# Changing a helical minibinder against a pentapeptide repeat protein

The target was a pentapeptide repeat-containing protein from the candidate phyla of bacteria, and the sequence used may cover only one domain of it.

Target sequence: MSEYPKQTFAGHIDLKDNEYEECIFEKCNINEEDIKNCVFTNCTFNNCEISNVKIINSKITDSTFNKCKLIGIEWSKFECRFGFANKFNQCYMPYSVFVEIDIVKSNFIECNLTESYFEYVKAKGVSFSKSELKGVQFLKCNLSDCDFVEAKNYFFDIRENNCKNAKFTKEEVVYLLKTFGIKME

The binder was a minibinder of 67 residues.

Starting sequence: MSKTDKKGVYYAARAVLDDVKRLQRAIAAGDDSEEIRREVREMLAFIRRLLRKVYDDEDDIDAFLRS

The two are predicted to dock like this:
């Protein structure tokens, strides 16, 4: 396993058997390749594409993704015994999957999460501010204290999730009442 | 829809379907409740909605669900 402290990478990189600490990835492209036996700690990903990858025996924590394309990733396949503490800003990350994972220390600010799936997720206090949430499903999640202010197109059953003290934009939140089978005109 | 987005749909649908199959095995092993069955129905509904972005024919969706 190669170790890379405080380095900057660009272009195509082979994510196999490597440990990255405080690294910066600029305009890297990893598409349809496996991420295998890798550890990312306190890394920054800027303008990267990491799409349709299988996560094998890898960990990621304390990392930030800015303006990345992160399509079709099963994030819960990362080993996260100490929490999934990653931040996403202005990312295009549709079809993301989070299952039985603690993301309390994460945020999704101004992200496109279209058709992403969250099940049994601990997300207390997580911000989805300004994010596109069309088709996103939350099933049996703890969404208490979450920030949905200026998030768009969310539609999920607040009875199936813990939404205590969650913040919503007034004009958008009324549409969640449709989960009770009512009609709005 | 881009080729990358289409593959993303398949990746997500497969991931959720694997979780459905886990719950179905639990039901068969005796962990059977209306709550678990409702969860399975909601998960399958999500998968079908997702796959309709890439399939026009419900038969192809049914085949995916059985694979």
């Amino acid at each position: 396993m190669s170790e890379y402290p405080k380095q900057t990478f660009a272009g195509h990189i082979d994510l196999k058997d490597n440990e990255y600490e405080e690294c910066i990835f600029e305009k890297c492209n990893i598409n349809e390749e496996d991420i295998k036996n890798c550890v990312f700690t306190n890394c920054t990903f800027n303008n990267c594409e990491i799409s349709n990858v299988k996560i094998i025996n890898s960990k990621i924590t304390d990392s930030t993704f800015n303006k990345c394309k992160l399509i079709g990733i099963e994030w819960s396949k990362f080993e996260c015994r100490f929490g999934f503490a990653n931040k996403f800003n202005q990312c295009y990350m549709p079809y993301s999957v989070f299952v039985e994972i603690d993301i309390v220390k994460s945020n999704f600010i101004e992200c496109n999460l279209t058709e992403s799936y969250f099940e049994y997720v601990k997300a207390k206090g997580v911000s989805f501010s300004k994010s596109e949430l069309k088709g996103v499903q939350f099933l049996k999640c703890n969404l208490s204290d979450c920030d949905f202010v200026e998030a768009k197109n969310y539609f999920f059953d607040i009875r199936e999730n813990n939404c205590k003290n969650a913040k919503f934009t007034k004009e958008e939140v009324v549409y969640l009442l449709k989960t009770f089978g009512i009609k709005m005109e | 829809m881009s080729k990358t987005d289409k593959k993303g749909v398949y990746y997500a649908a497969r991931a959720v379907l694997d979780d459905v199959k886990r719950l179905q095995r639990a039901i068969a092993a005796g962990d059977d409740s209306e709550e678990i069955r409702r969860e399975v129905r909601e998960m399958l509904a999500f998968i079908r909605r997702l796959l309709r972005k890439v399939y026009d024919d419900e038969d192809d969706i049914d085949a995916f669900l059985r694979s």

The site spanned neighboring strands and loops of the target. N52, I71 and Y92 lay toward one end, Y95, V97 and Y117 formed a partly hydrophobic middle, and beyond them were polar and charged residues such as E115, E119, Q137, K140 and E160. The binder's first helix ran from the N52 end across the middle, while its second helix faced mainly the polar region.

All structures and binding effects described here came from computer predictions of the complex, not from experiments. Each variant was compared with the parent sequence, meaning the best design up to that point. Changes always refer to binder residues.

## E42D

E42D left predicted binding about the same. In the second helix, E42 sat near the target's E160, a pairing of like charges. Aspartate is one carbon shorter but just as negative, and it remained close to E160, so the local chemistry hardly changed. The parent sequence was kept.

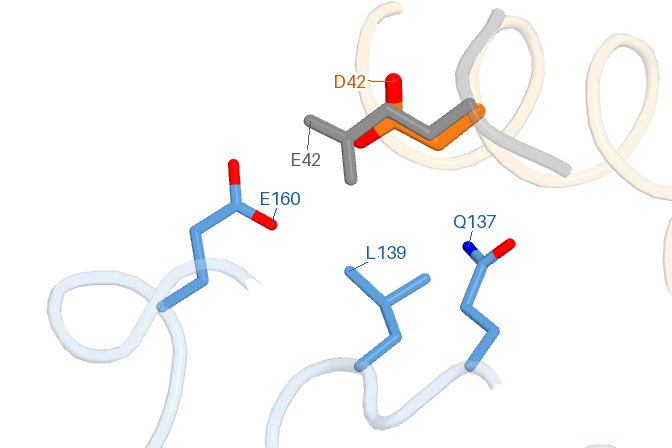
E42D beside target residues Q137, L139 and E160, with the old side chain in gray, the new one in orange and the target's residues in blue. In every panel, a dashed line is a polar contact in that particular model; a bond that most other predictions lack is treated as absent in the text.

## V9L, R22I and L50R

With V9L, R22I and L50R, predicted binding was much weaker. In the first helix, L9 rested on the target's Y95 as valine had, but I22 made no lasting contact where arginine had paired with the target's E100. In the second helix, R50 gave up leucine's contact with the target's Y95 and gained a salt bridge to E115 and a hydrogen bond to the G135 backbone.

The binder's R49 lost those same two interactions, bonding to the target's Q137 instead, and K53 no longer lay against E115. The new arginine may simply have displaced its neighbor, though no single change could be blamed.

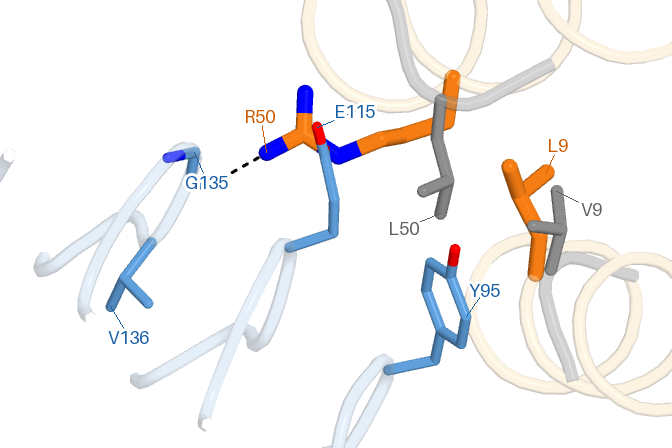
L50R and V9L with target residues Y95, E115, G135 and V136.

## D5Y, A15Y and R22Y

The combination of D5Y, A15Y and R22Y was expected to hurt badly, and the binder could not be placed reliably. In the parent sequence, these first-helix residues had different roles: D5 hydrogen-bonded to the target's Y92, A15 sat against E74 and V97, and R22 paired with E100. Three tyrosines removed two charges and added considerable bulk, perhaps more than the space around A15 allowed.

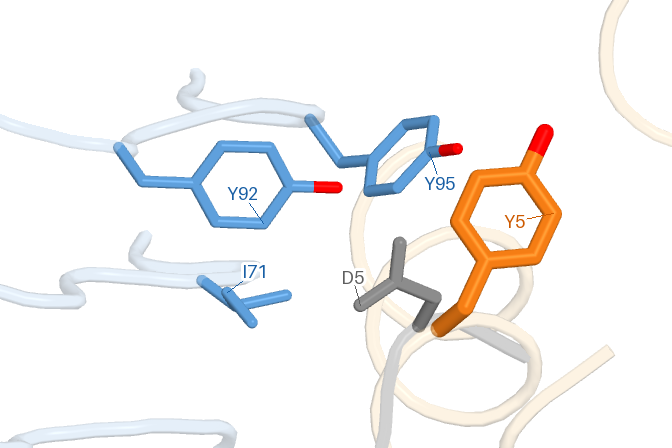
D5Y, laid onto the earlier design's pose, with target residues I71, Y92 and Y95.

## Y11L

Y11L made predicted binding stronger. In the first helix, Y11 had leaned on the target's N52 and hydrogen-bonded to its backbone. Leucine kept the contact without the bond, so the contacts alone did not explain the gain. Its smaller size and good helix-forming tendency may have suited the position. This variant became the parent sequence.

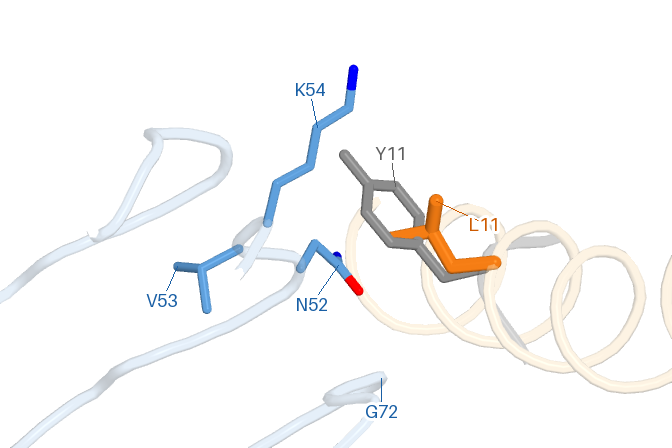
Y11L with target residues N52, V53, K54 and G72.

## D5E, V16R and F46H

Predicted binding was far weaker for the variant carrying D5E, V16R and F46H. E5 kept the hydrogen bond to the target's Y92 and rested on that ring instead of Y95. Where V16 in the first helix had only touched the target's Y117, arginine also hydrogen-bonded to it and formed a salt bridge with E119. In the second helix, H46 retained phenylalanine's contacts with the target's Y117 and Q137 and added a hydrogen bond to Q137. The binder's E39 stopped lying against the target's K140.

Extra polar bonds do not guarantee a gain, since polar groups must shed water to form them. That cost may have mattered here.

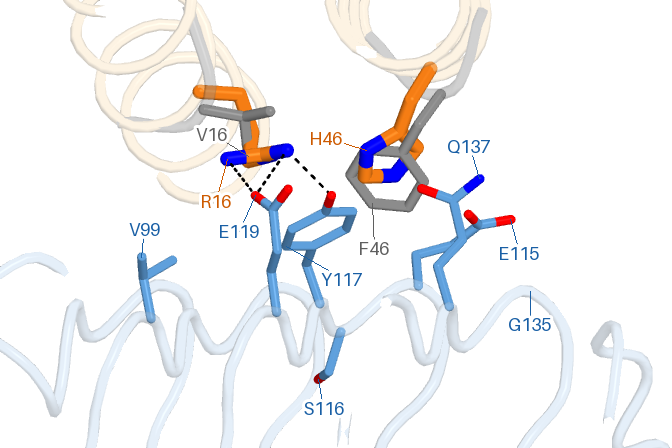
F46H and V16R with target residues V99, E115, S116, Y117, E119, G135 and Q137.

## D5E, V16R and M43Q

D5E, V16R and M43Q together were expected to hurt severely, and the prediction did not settle on a trustworthy complex. In the parent sequence, D5 bonded to the target's Y92, V16 touched Y117, and M43 in the second helix lay against E119. Replacing both valine and methionine with polar residues may have stripped too much hydrophobic surface from the binding face.

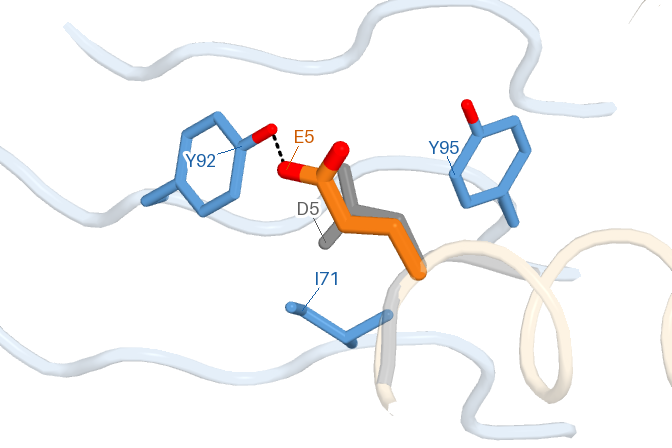
D5E with target residues I71, Y92 and Y95.

## G8F, A12G and E39A

For G8F, A12G and E39A, predicted binding was much weaker, with no dependable binding arrangement. The binder's G8 had come close enough to the target's N52 for a backbone hydrogen bond, and A12 had rested on Y95. In the second helix, E39 had bonded to the target's Y120 and paired with K140. Phenylalanine could have crowded position 8, glycine tends to loosen a helix, and alanine could not replace E39's polar interactions. These effects could not be separated.

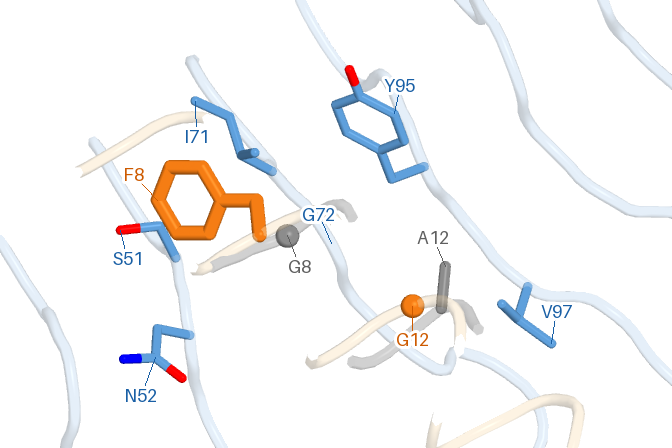
G8F and A12G with target residues S51, N52, I71, G72, Y95 and V97.

## F46H

On its own, F46H weakened predicted binding. Histidine still touched the target's Y117 and Q137 and added a hydrogen bond to Q137, while the binder's E39 gained contact with the target's L139. The loss despite these additions suggested that a larger, less polar ring suited position 46 better. It also suggested that F46H had contributed to the earlier result with D5E and V16R.

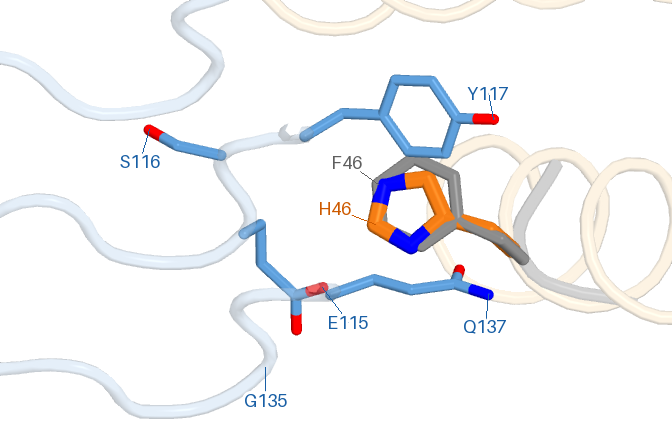
F46H with target residues E115, S116, Y117, G135 and Q137.

## G8I, L11V and M43Q

The variant with G8I, L11V and M43Q had far weaker predicted binding, and its position on the target was uncertain. G8 and L11 had both met the target's N52, and M43 had touched E119. Isoleucine and valine branch close to the backbone and fit helices less comfortably than leucine, which may have disturbed this close approach. The loss of methionine could also have played a part.

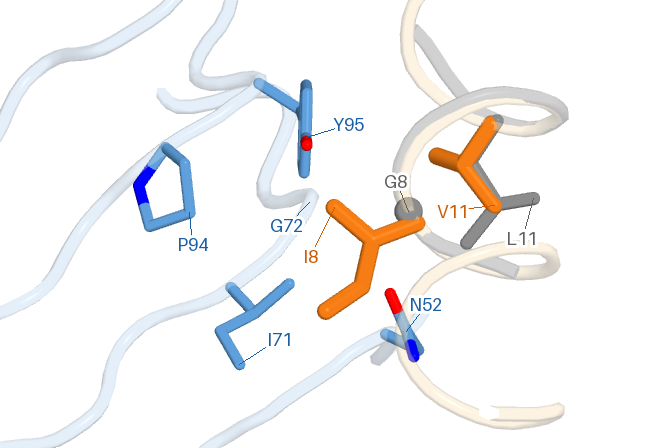
G8I and L11V, laid onto the earlier design's pose, with target residues N52, I71, G72, P94 and Y95.

## V16R

V16R alone was expected to hurt greatly, and no reliable complex emerged. Valine had offered a compact nonpolar surface to the target's Y117. A long, charged side chain needs both room and polar partners, and with the parent sequence's other residues around it, arginine apparently found no favorable fit.

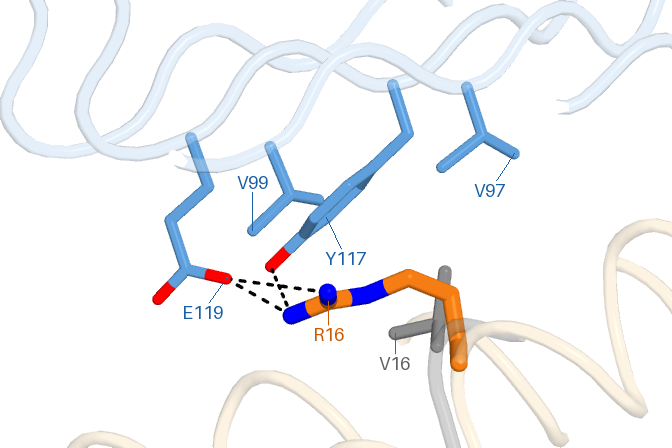
V16R with target residues V97, V99, Y117 and E119.

## K7H, E42H and F46Q

Predicted binding became much weaker with K7H, E42H and F46Q, and the binder's placement was unclear. K7 in the first helix had touched the target's N52, E42 had been near E160, and F46 had rested on Y117 and Q137. Losing the ring at position 46 was a plausible cause, given the F46H result, but either new histidine could have contributed.

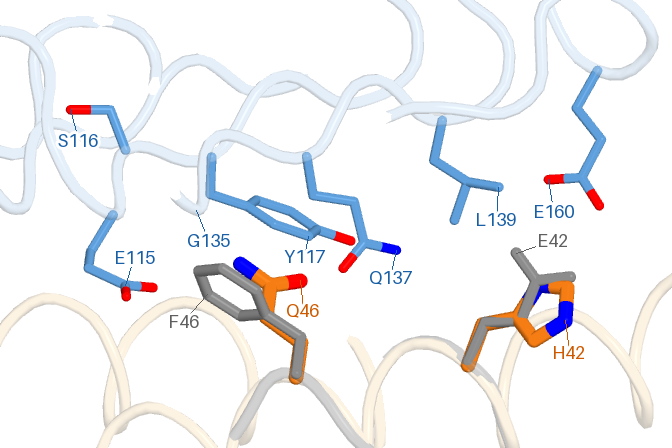
F46Q and E42H, laid onto the earlier design's pose, with target residues E115, S116, Y117, G135, Q137, L139 and E160.

## F46Y

F46Y made little difference to predicted binding. Tyrosine preserved the contacts with the target's Y117 and Q137, and its hydroxyl could account for a new hydrogen bond to the E115 backbone. Taken with F46H, this suggested that the six-membered ring mattered more than an added bond. The parent sequence retained phenylalanine.

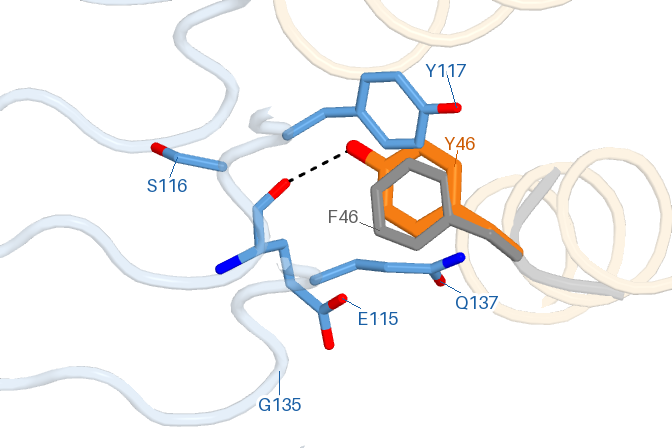
F46Y with target residues E115, S116, Y117, G135 and Q137.

## D5V, E39D and M43Y

Combining D5V, E39D and M43Y was expected to hurt considerably, and it gave no convincing complex. Valine could not reproduce D5's side-chain hydrogen bonding near the target's Y92. Aspartate had less reach than E39 toward the target's Y120 and K140, and tyrosine put a rigid ring where flexible M43 had met E119. Any of these might have mattered.

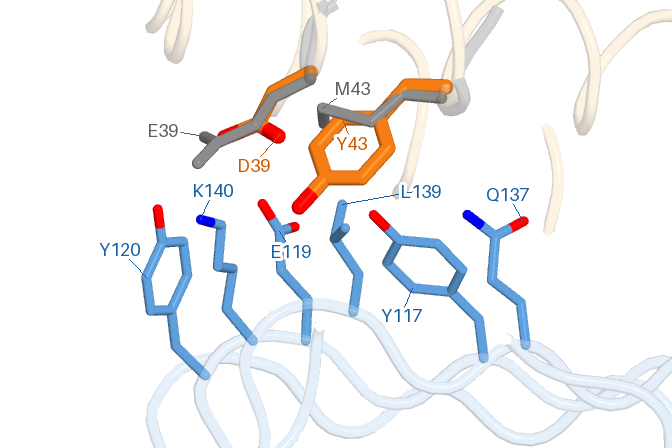
E39D and M43Y, laid onto the earlier design's pose, with target residues Y117, E119, Y120, Q137, L139 and K140.

## D5Y, G8F and A15K

D5Y, G8F and A15K gave far weaker predicted binding and left the binder without a well-defined position. All three enlarged residues along the first helix, where D5 had met the target's Y92 and Y95, G8 had met N52, and A15 had met E74 and V97. Crowding was a reasonable inference, although neither G8 nor A15 was ever changed alone.

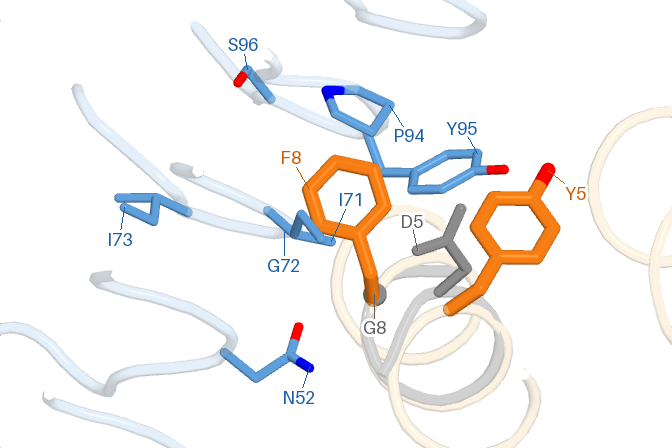
G8F and D5Y, laid onto the earlier design's pose, with target residues N52, I71, G72, I73, P94, Y95 and S96.

## E42L

With E42L, predicted binding was much weaker, and the complex could not be modelled with confidence. Removing a negative charge near the target's E160 might have seemed helpful, so the old contacts did not explain this result. Since aspartate had been tolerated, the position may have needed an acidic or at least polar residue, possibly for the sake of the binder's own structure.

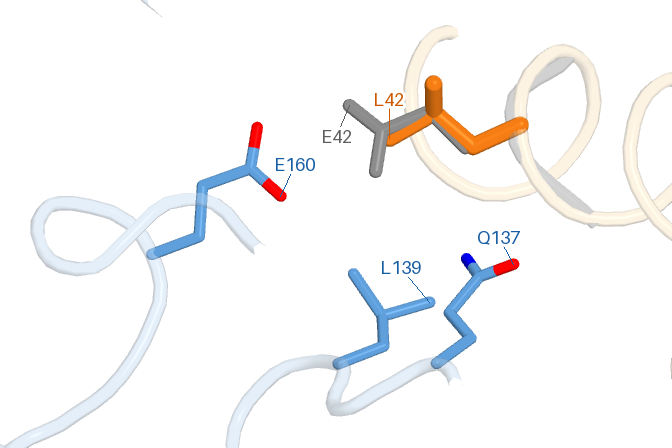
E42L, laid onto the earlier design's pose, with target residues Q137, L139 and E160.

## D19E, F46G and R49Y

The changes D19E, F46G and R49Y were expected to hurt substantially, and no credible binding arrangement was found. In the first helix, D19E preserved a negative charge that had sat near the target's E119. In the second, glycine removed the ring that had touched Y117 and Q137, while tyrosine replaced an arginine that had bonded to E115 and the G135 backbone. These two losses together may have loosened the second helix's hold on the target.

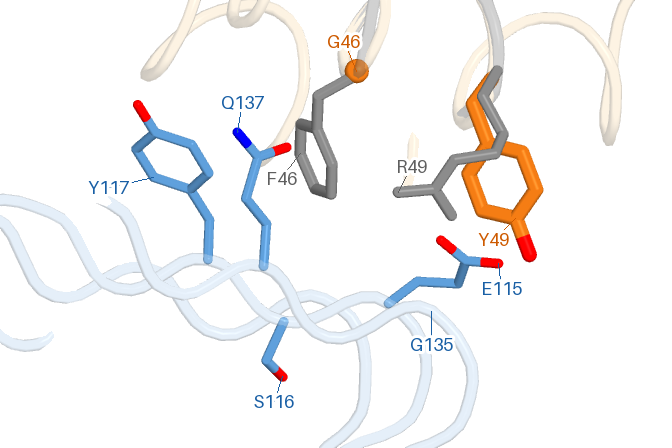
R49Y and F46G, laid onto the earlier design's pose, with target residues E115, S116, Y117, G135 and Q137.

## D5E, V16R and D19Y

Predicted binding was stronger with D5E, V16R and D19Y. E5 kept the hydrogen bond to the target's Y92 and lay against I71 and Y92 instead of Y95. R16 maintained valine's contact with Y117 and reached further, hydrogen-bonding to Q137 and to the backbone of E115, S116 and G135. Y19 rested on the target's E119 and L139, replacing a like-charge pairing with surface contact.

The first helix also appeared to shift. L11 left the target's N52 for G72, I73 and E74, while G8 lost its bond to N52 and A15 lost contact with E74.

V16R had been predicted to hurt alone and in two other combinations with D5E, so its context evidently mattered. Removing the neighboring aspartate may have freed arginine to reach the target's backbone carbonyls. D19Y was never tried alone, however, so the credit belonged to the combination, which became the parent sequence.

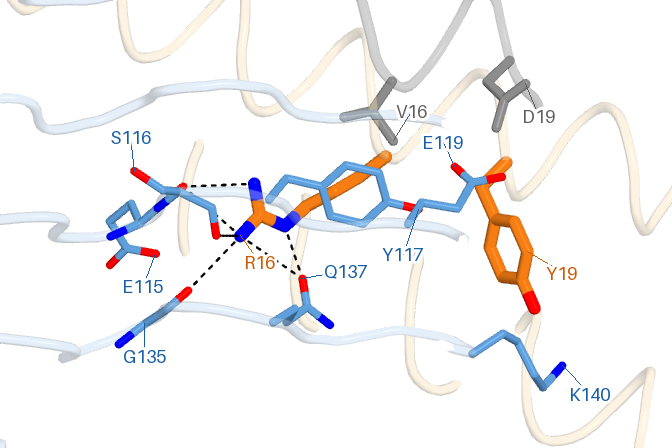
V16R and D19Y with target residues E115, S116, Y117, E119, G135, Q137 and K140.

## E39P

E39P left predicted binding essentially unchanged. In the new parent sequence, E39 paired with the target's K140 but also sat near the like-charged E160. Proline made no lasting target contact, and the binder's R49 lost its salt bridge to E115. Losing an attraction and a repulsion together may have roughly balanced out, though the contacts did not explain why proline was tolerated in a helix. The change was not kept.

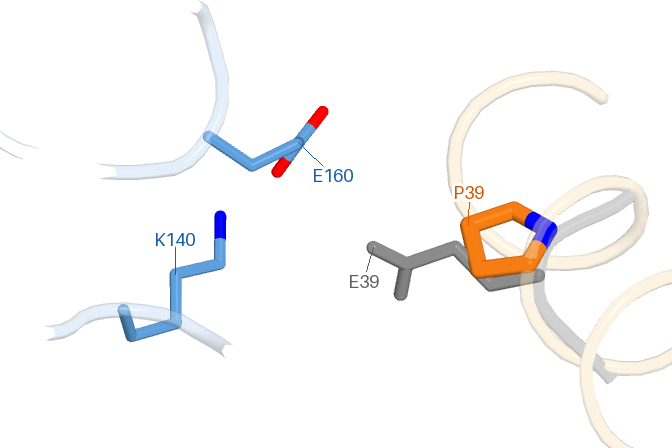
E39P with target residues K140 and E160.

## The resulting design

The best design carried D5E, Y11L, V16R and D19Y, all in the first helix. Its predicted binding was far stronger than that of the starting sequence, and its interface was modelled with confidence.

Final sequence: MSKTEKKGVYLAARARLDYVKRLQRAIAAGDDSEEIRREVREMLAFIRRLLRKVYDDEDDIDAFLRS

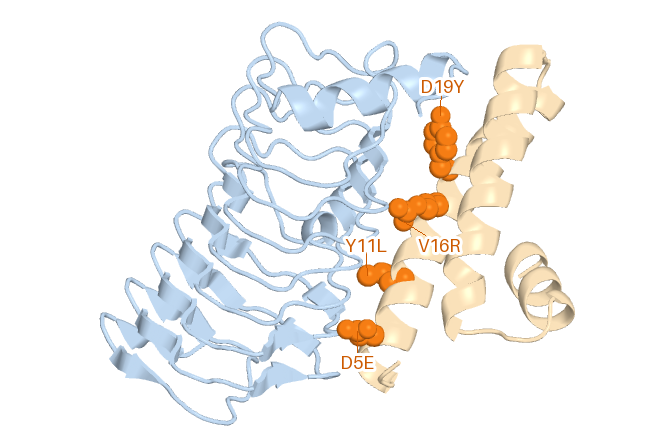
The whole final complex, with the target in pale blue, the binder in pale orange and the side chains that differ from the start as orange spheres.

## What the predictions favored against this target

Along the first helix, the predictions favored an acidic residue at position 5 to bond with the target's Y92, and leucine over tyrosine at position 11, finally resting on G72 to E74 and V97. Small residues at 8, 12 and 15 appeared to allow a close approach, although that evidence came only from combined changes. Arginine at 16 reached the target's backbone at E115, S116 and G135, but was favored only alongside E5 and Y19, with the tyrosine covering E119 and L139.

In the second helix, the predictions favored phenylalanine or tyrosine at 46, near the target's Q137, and glutamate or aspartate at 42. The best design also kept M43 against the target's Q137 and L139, and R49, L50 and K53 around E115, though none was changed alone. The salt bridge from E39 to the target's K140 appeared dispensable in that design.

The predictions argued against histidine at 46, leucine at 42, arginine at 16 without its accompanying changes and, less certainly, bulk at 8 or 15. An added hydrogen bond or salt bridge was a poor guide by itself, and each side chain had to be judged together with its neighbors.